# Substitutions in a nanobody against a C4-type zinc ribbon domain-containing protein

The target was a C4-type zinc ribbon domain-containing protein from Candidatus Glassbacteria, possibly a single domain of it. The binder was a 125-residue nanobody. All structures and binding outcomes here came from computation rather than measurement.

Target sequence: MHESQLRLLMFLQDLLFLQKEMQDFQVVEKYEEMGFPLDRKEKIEEAIREVTEQLDRDLYHRFQQLAKKYDRPMAPVKKGVCYGCFVAAPTGSKLITQHKDIIEFCNHCGRILYRTD

Starting nanobody: DVQLVESGGGLVQPGGSLRLSCAASGRLVKLAMMGWFRQAPGKAREFVVAINFLDDTRDAVSLEGRFTISRDNAKNTVYLQINSLRPEDTAVYYCASSLLLGLGLSGSEGDYGYWGQGTLVTVSS

A model of the two together, with the target as the first chain:
Amino acid sequence: MHESQLRLLMFLQDLLFLQKEMQDFQVVEKYEEMGFPLDRKEKIEEAIREVTEQLDRDLYHRFQQLAKKYDRPMAPVKKGVCYGCFVAAPTGSKLITQHKDIIEFCNHCGRILYRTD
Amino acid sequence: DVQLVESGGGLVQPGGSLRLSCAASGRLVKLAMMGWFRQAPGKAREFVVAINFLDDTRDAVSLEGRFTISRDNAKNTVYLQINSLRPEDTAVYYCASSLLLGLGLSGSEGDYGYWGQGTLVTVSS
């Protein structure tokens, strides 16, 4: 049983966002004043490496290309609308990972789509 | 792909202490949010305490700090230290995990995807 590739990407997006916040000098200074250990940066970096190693190589490369264009490479689809670009009927190309995950991309903006209830 | 096995339960006297262990295995398990829940006879399972991969913790306020979670990633083991045991602490204690919430501290059992079989703690009256 494998953690889904889509879920791993969602976790990676969160880790990368947190990594950016930890690089802000003022944010790091506040964490130290409140007693948060600075070794969190190293734990986050290791987690990024470990998650990345579990990702399908083609999917990870697509994610990285999107990250050059967008702060949020992934977007939810709700009632047939991509919430990254707000275009209806977003279904575009698909990628099937080595674990048989089916990953959909928005046909307008190219973002990696995930479904919400 | 995540397996959790609790141990350390047993019969204890009121006022005593007990340490439960949860042996965890599986890919990326050290990045998981881990939690302890308990279920007393005839009651719903309730949240006890959680720890995320950054070692932040959260406990149920009603338990008054008597329950402490810790994690040893070298052994892939999570511990529950229970102090000042009371008869109402009698329950089956479950270890649970969620990789997707590795940065979270959720008290909701629905956020945990993997569960152990539980270990019984009995506090004599």

Residues are numbered sequentially along each chain, without an antibody numbering scheme. The target site was mostly helical, combining hydrophobic residues such as F11, L15, L18 and A47 with charged and polar ones such as R7, R40, K43, E50 and Q54.

In the starting nanobody's CDR1, R27 hydrogen-bonded to target Q54, L28 lay against E50 and Q54, K30 paired with E46 and E50, and L31 touched F11 and A47. In CDR2, F53 met target L15 and A47, L54 leaned on R40 and K43, and D55 and D56 formed salt bridges with K43 and R40, respectively. In CDR3, L100 touched target R7 and L103 touched L18.

## 1. L100F

L100F in CDR3 was predicted to improve binding and became the running best. Like the leucine, the phenylalanine rested against target R7, and its flat ring may have suited the arginine better. Other changes probably contributed too: binder L101 reached target M1 and E3, and binder R27 gained a backbone hydrogen bond with M1.

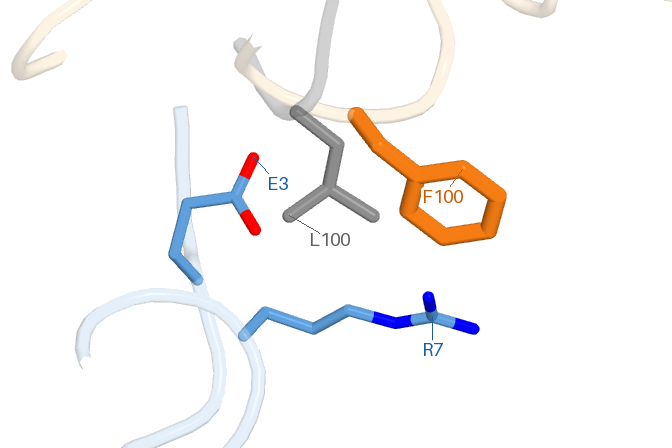
L100F beside target E3 and R7, with the old side chain gray, the new one orange and target residues blue. These views use one predicted model apiece and draw its polar contacts as dashes; the discussion ignores those that don't recur across predictions.

## 2. L54R

With L54R in CDR2, predicted affinity decreased sharply, and the substitution was dropped. The leucine had lain along target R40 and K43, whose side chains offer hydrocarbon stems beneath their positive tips. Arginine brought another positive charge close to R40, making repulsion a likely cause. The nanobody moved, and its R27 lost the hydrogen bonds to target M1 and Q54.

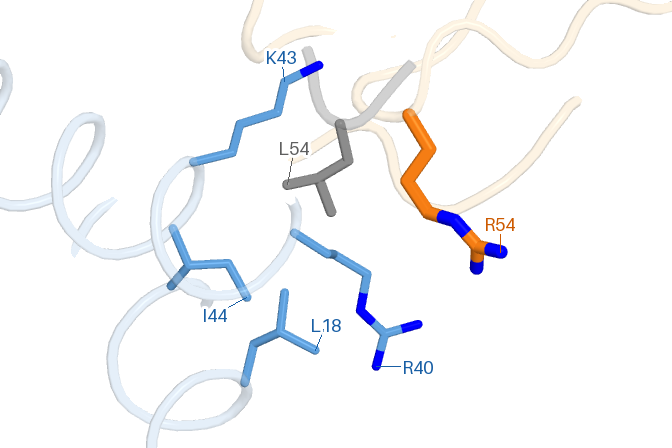
L54R with target L18, R40, K43 and I44.

## 3. G26V, F53Y and D56E

Together, G26V, F53Y and D56E were expected to hurt badly, so none was kept. In CDR1, V26 reached target H2 and E3, where glycine had only grazed M1. In CDR2, Y53 traded phenylalanine's hydrophobic contacts with target F11, L15 and A47 for a hydrogen bond to the K43 backbone. E56 kept aspartate's charge but lost its salt bridge with target R40. The nanobody also changed position, and the damage could not be assigned to any one substitution.

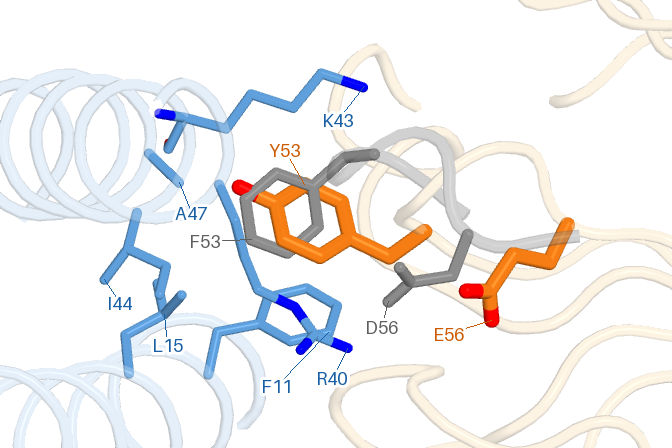
F53Y and D56E with target F11, L15, R40, K43, I44 and A47.

## 4. G102Y

G102Y in CDR3 was predicted to impair binding and was discarded. Glycine had brushed target F11, whereas tyrosine found no lasting partner. The nanobody settled differently, its R27 gaining a salt bridge with target E50 but losing the hydrogen bonds to M1 and Q54. The rigid ring may have been hard to accommodate in the earlier arrangement.

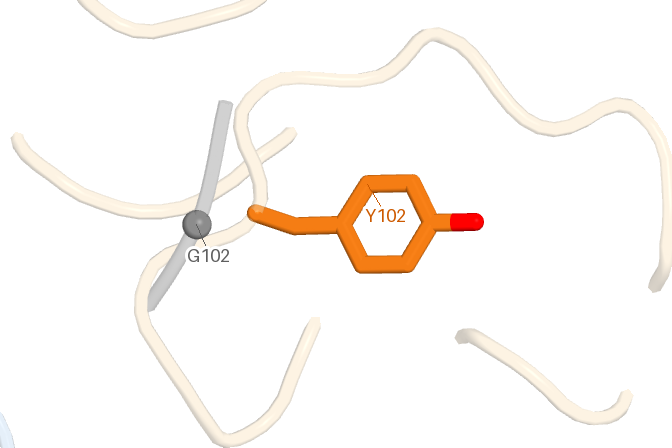
G102Y, with the old binder laid onto the new pose and no target residue near enough to draw.

## 5. G102R

The predicted effect of G102R was positive, making this variant the running best. Arginine only skimmed target F11, as glycine had, so its own contacts did not explain the gain. Elsewhere, binder F53 reached target K43, L54 reached I44 and F100 reached E3, while R27 and L28 eased away from Q54. The benefit may have been indirect, with flexible arginine permitting a fit that tyrosine did not.

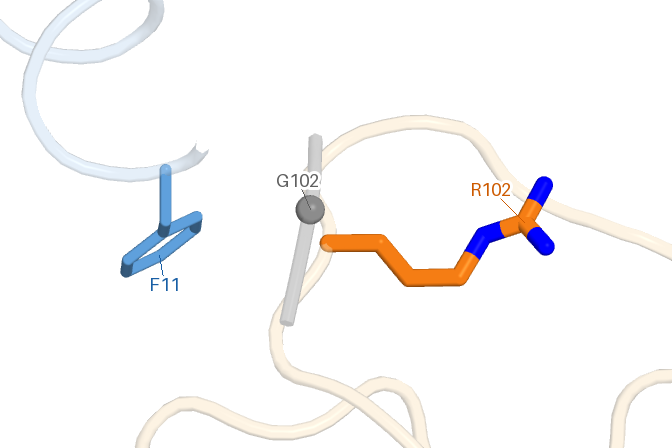
G102R beside target F11.

## 6. L28N

L28N in CDR1 made the nanobody much less likely to bind, by the model, and was not retained. Leucine had lightly touched target L8, E50 and Q54, while the polar asparagine held no consistent contact. Binder R27 gained a salt bridge with target E3, but the recently added contacts of F53, L54 and F100 disappeared. Even a lightly engaged hydrophobic residue may therefore have helped seat the whole binder.

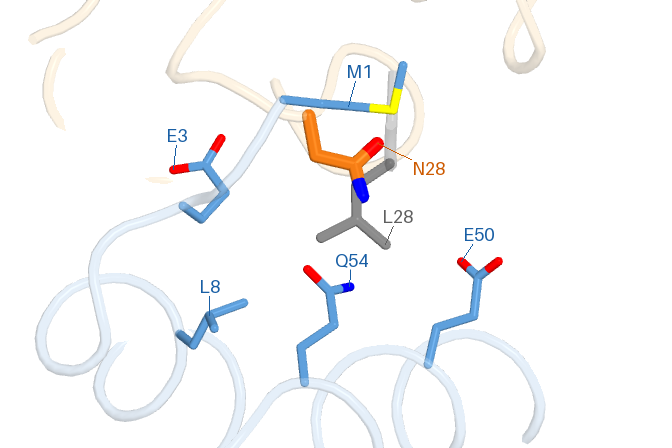
L28N with target M1, E3, L8, E50 and Q54.

## 7. F100Y, L101F and Y114D

Predicted affinity decreased with F100Y, L101F and Y114D, all in CDR3, and the running best stood. Y100 added a hydrogen bond to target R7 but lost touch with E3. F101 kept contact with target E3 and F11 and reached L8, but gave up leucine's contact with M1 and backbone hydrogen bond to E3. D114 lost tyrosine's contact with target M1. A looser hold on the target's N-terminus was a plausible cause, though no substitution was isolated.

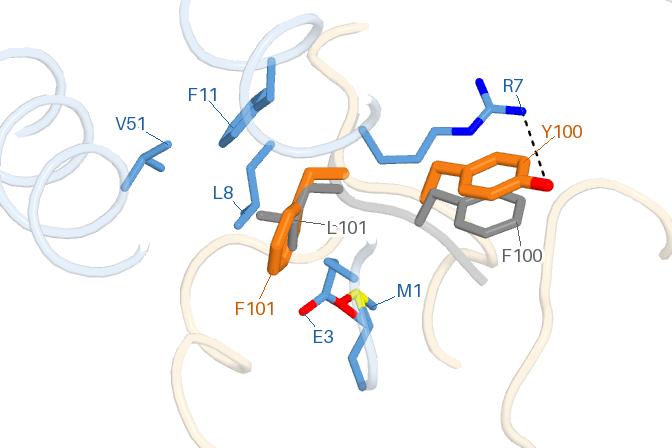
L101F and F100Y with target M1, E3, R7, L8, F11 and V51.

## 8. M34I

M34I in CDR1 left predicted binding essentially unchanged and was not adopted. Neither methionine nor isoleucine engaged the target, consistent with a conservative exchange outside the interface.

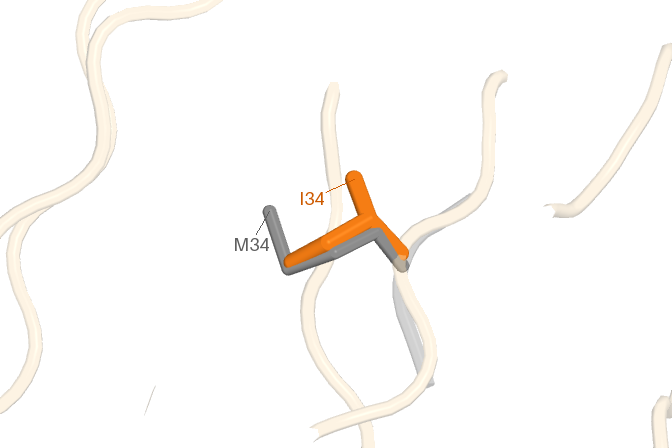
M34I, with no target residue near enough to draw.

## 9. M33I, M34I and L103I

The combination of M33I, M34I and L103I was expected to help, and all three entered the running best. Positions 33 and 34 had no stable target contact before or after. In CDR3, I103 kept the contacts leucine then had with target F11 and D14 and added L18, while binder L28 regained Q54.

Isoleucine's different branching may have fitted this largely hydrophobic helix face better. However, only M34I had been tried alone, so an indirect effect of M33I or of the combination remained possible.

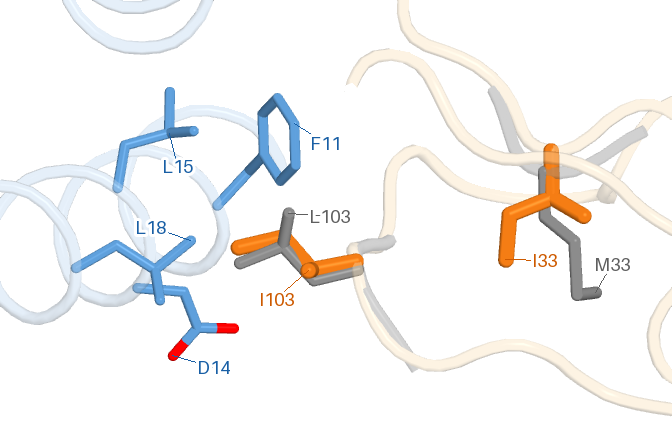
L103I and M33I with target F11, D14, L15 and L18.

## 10. L99I

L99I in CDR3 had a neutral predicted effect and was left out. Both side chains merely grazed target M1 and E3, suggesting that branching mattered little at this edge. Binder R27 drew against target Q54, while F100 lost E3.

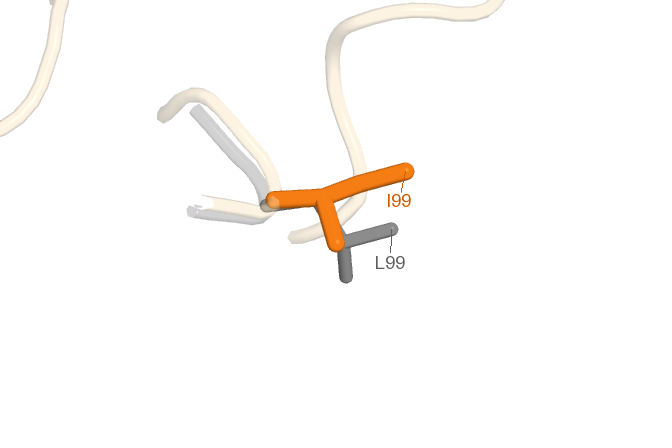
L99I, with no target residue close enough to show.

## 11. S98P, G104S and S108L

With S98P, G104S and S108L in CDR3, predicted affinity stayed about level, and the running best was unchanged. Proline lost serine's faint touch on target M1, and positions 104 and 108 engaged the target in neither form. Binder I103 gained target L15 while L101 lost M1, changes that may have offset each other.

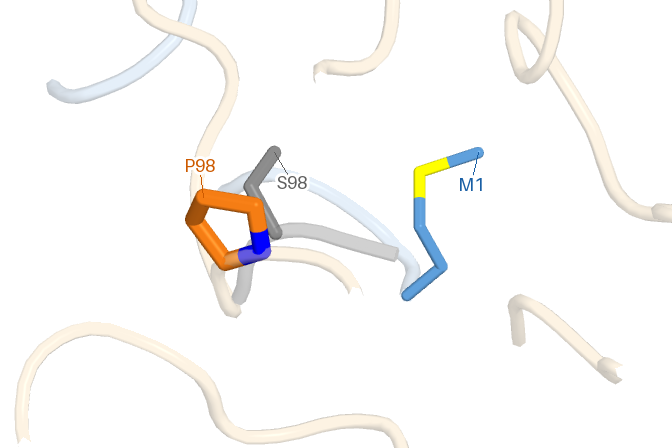
S98P beside target M1.

## 12. F100W

F100W in CDR3 was predicted to impair binding, so phenylalanine stayed. It had rested against target E3 and R7, whereas tryptophan maintained no target contact, and binder L28 lost Q54. Since phenylalanine had also outperformed leucine, this spot seemed to suit a compact aromatic ring, with the larger indole perhaps fitting poorly.

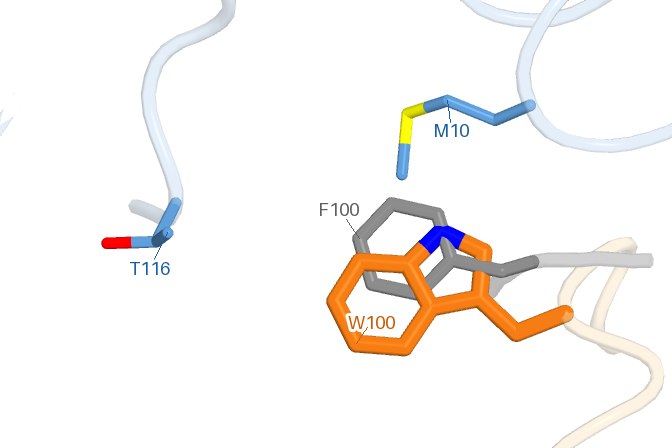
F100W with target M10 and T116, the old binder laid onto the new pose.

## 13. S98P

S98P alone was expected neither to help nor to hurt, and was not carried forward. The slight contact with target M1 again vanished, and binder K30 lost its salt bridge with target E50. Neither seemed essential in this setting.

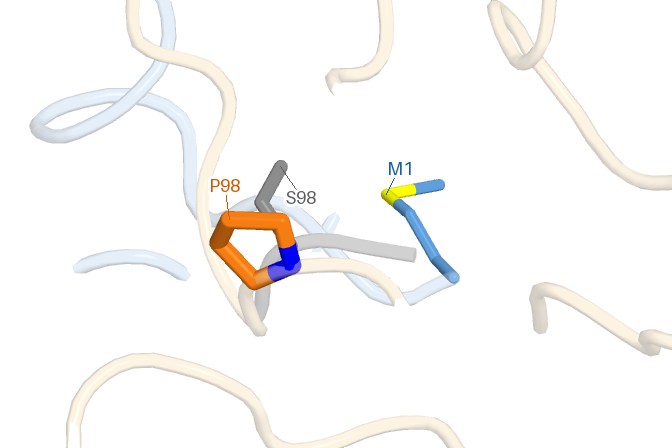
S98P on its own beside target M1.

## 14. F53Y, L54G and F100Y

The predicted effect of F53Y, L54G and F100Y was strongly negative, and all were dropped. The model could not place this nanobody reliably, so its new contacts were unknown. Previously, F53 had touched target F11, L15, K43 and A47, L54 had touched R40, K43 and I44, and F100 had touched E3 and R7. Removing the leucine side chain while adding hydroxyls to both rings could have disturbed all these patches, but their shares could not be separated.

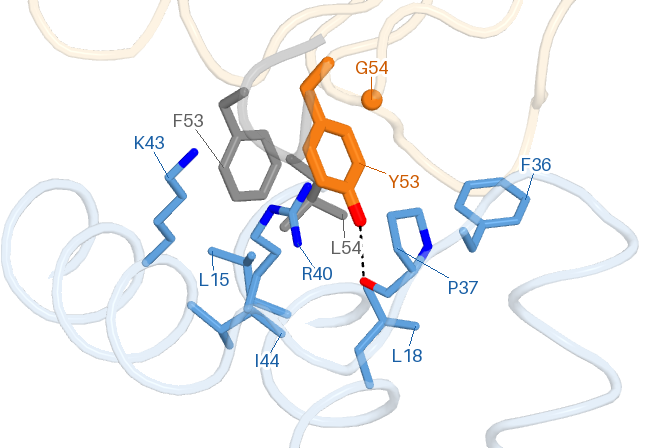
F53Y and L54G with target L15, L18, F36, P37, R40, K43 and I44.

## 15. S108L

S108L in CDR3 made no clear difference to predicted binding and was not kept. Neither residue engaged the target, so the added hydrophobic surface had no evident partner there. Binder F100 lost target E3 and I103 lost F11, without an apparent cost.

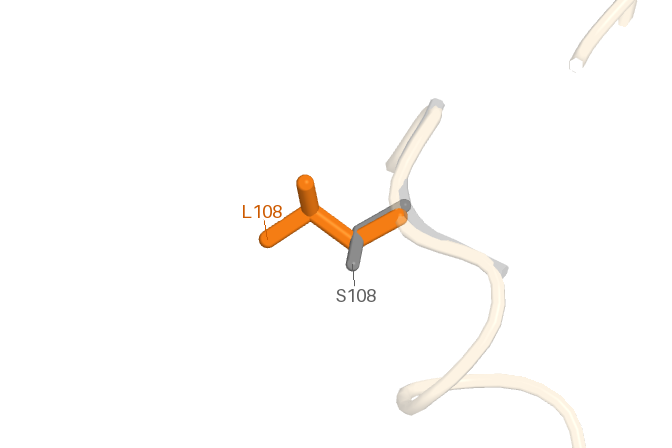
S108L, with no target residue near enough to draw.

## The resulting design

The best design overall was variant 9, carrying M33I, M34I, L100F, G102R and L103I. Its predicted binding was far better than the starting nanobody's, although the modelled interface was only moderately confident.

Final nanobody: DVQLVESGGGLVQPGGSLRLSCAASGRLVKLAIIGWFRQAPGKAREFVVAINFLDDTRDAVSLEGRFTISRDNAKNTVYLQINSLRPEDTAVYYCASSLFLRIGLSGSEGDYGYWGQGTLVTVSS

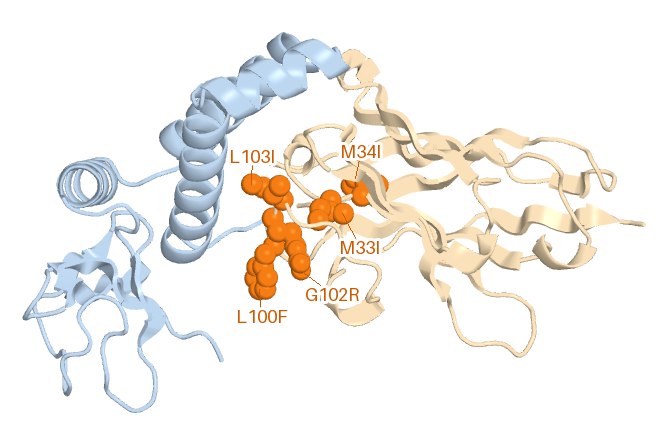
The whole final complex, with the target pale blue, the binder pale orange and side chains differing from the start as orange spheres.

## What the predictions favored

The predictions favored hydrophobic coverage of the target's helices around F11, L15, L18, I44 and A47, supplied by binder L31, F53, L54 and I103. Near target R40 and K43, they favored leucine at 54 beside the salt-bridging D55 and D56. Toward the target's N-terminus, phenylalanine at 100 suited R7, L101 held E3 through a backbone hydrogen bond, and V2, R27, L101 and Y114 surrounded M1. Leucine at 28 and arginine at 102 were preferred despite little direct contact.

The clearest things to avoid, by the model, were a positive charge at 54, asparagine at 28, tryptophan at 100 and tyrosine at 102. Tyrosine at 53 or 100, glycine at 54 and glutamate at 56 appeared only in unfavorable combinations, so the evidence against each was weaker. The substitutions tried alone at 34, 98, 99 and 108, all at or beyond the edge of the interface, left predicted affinity about the same.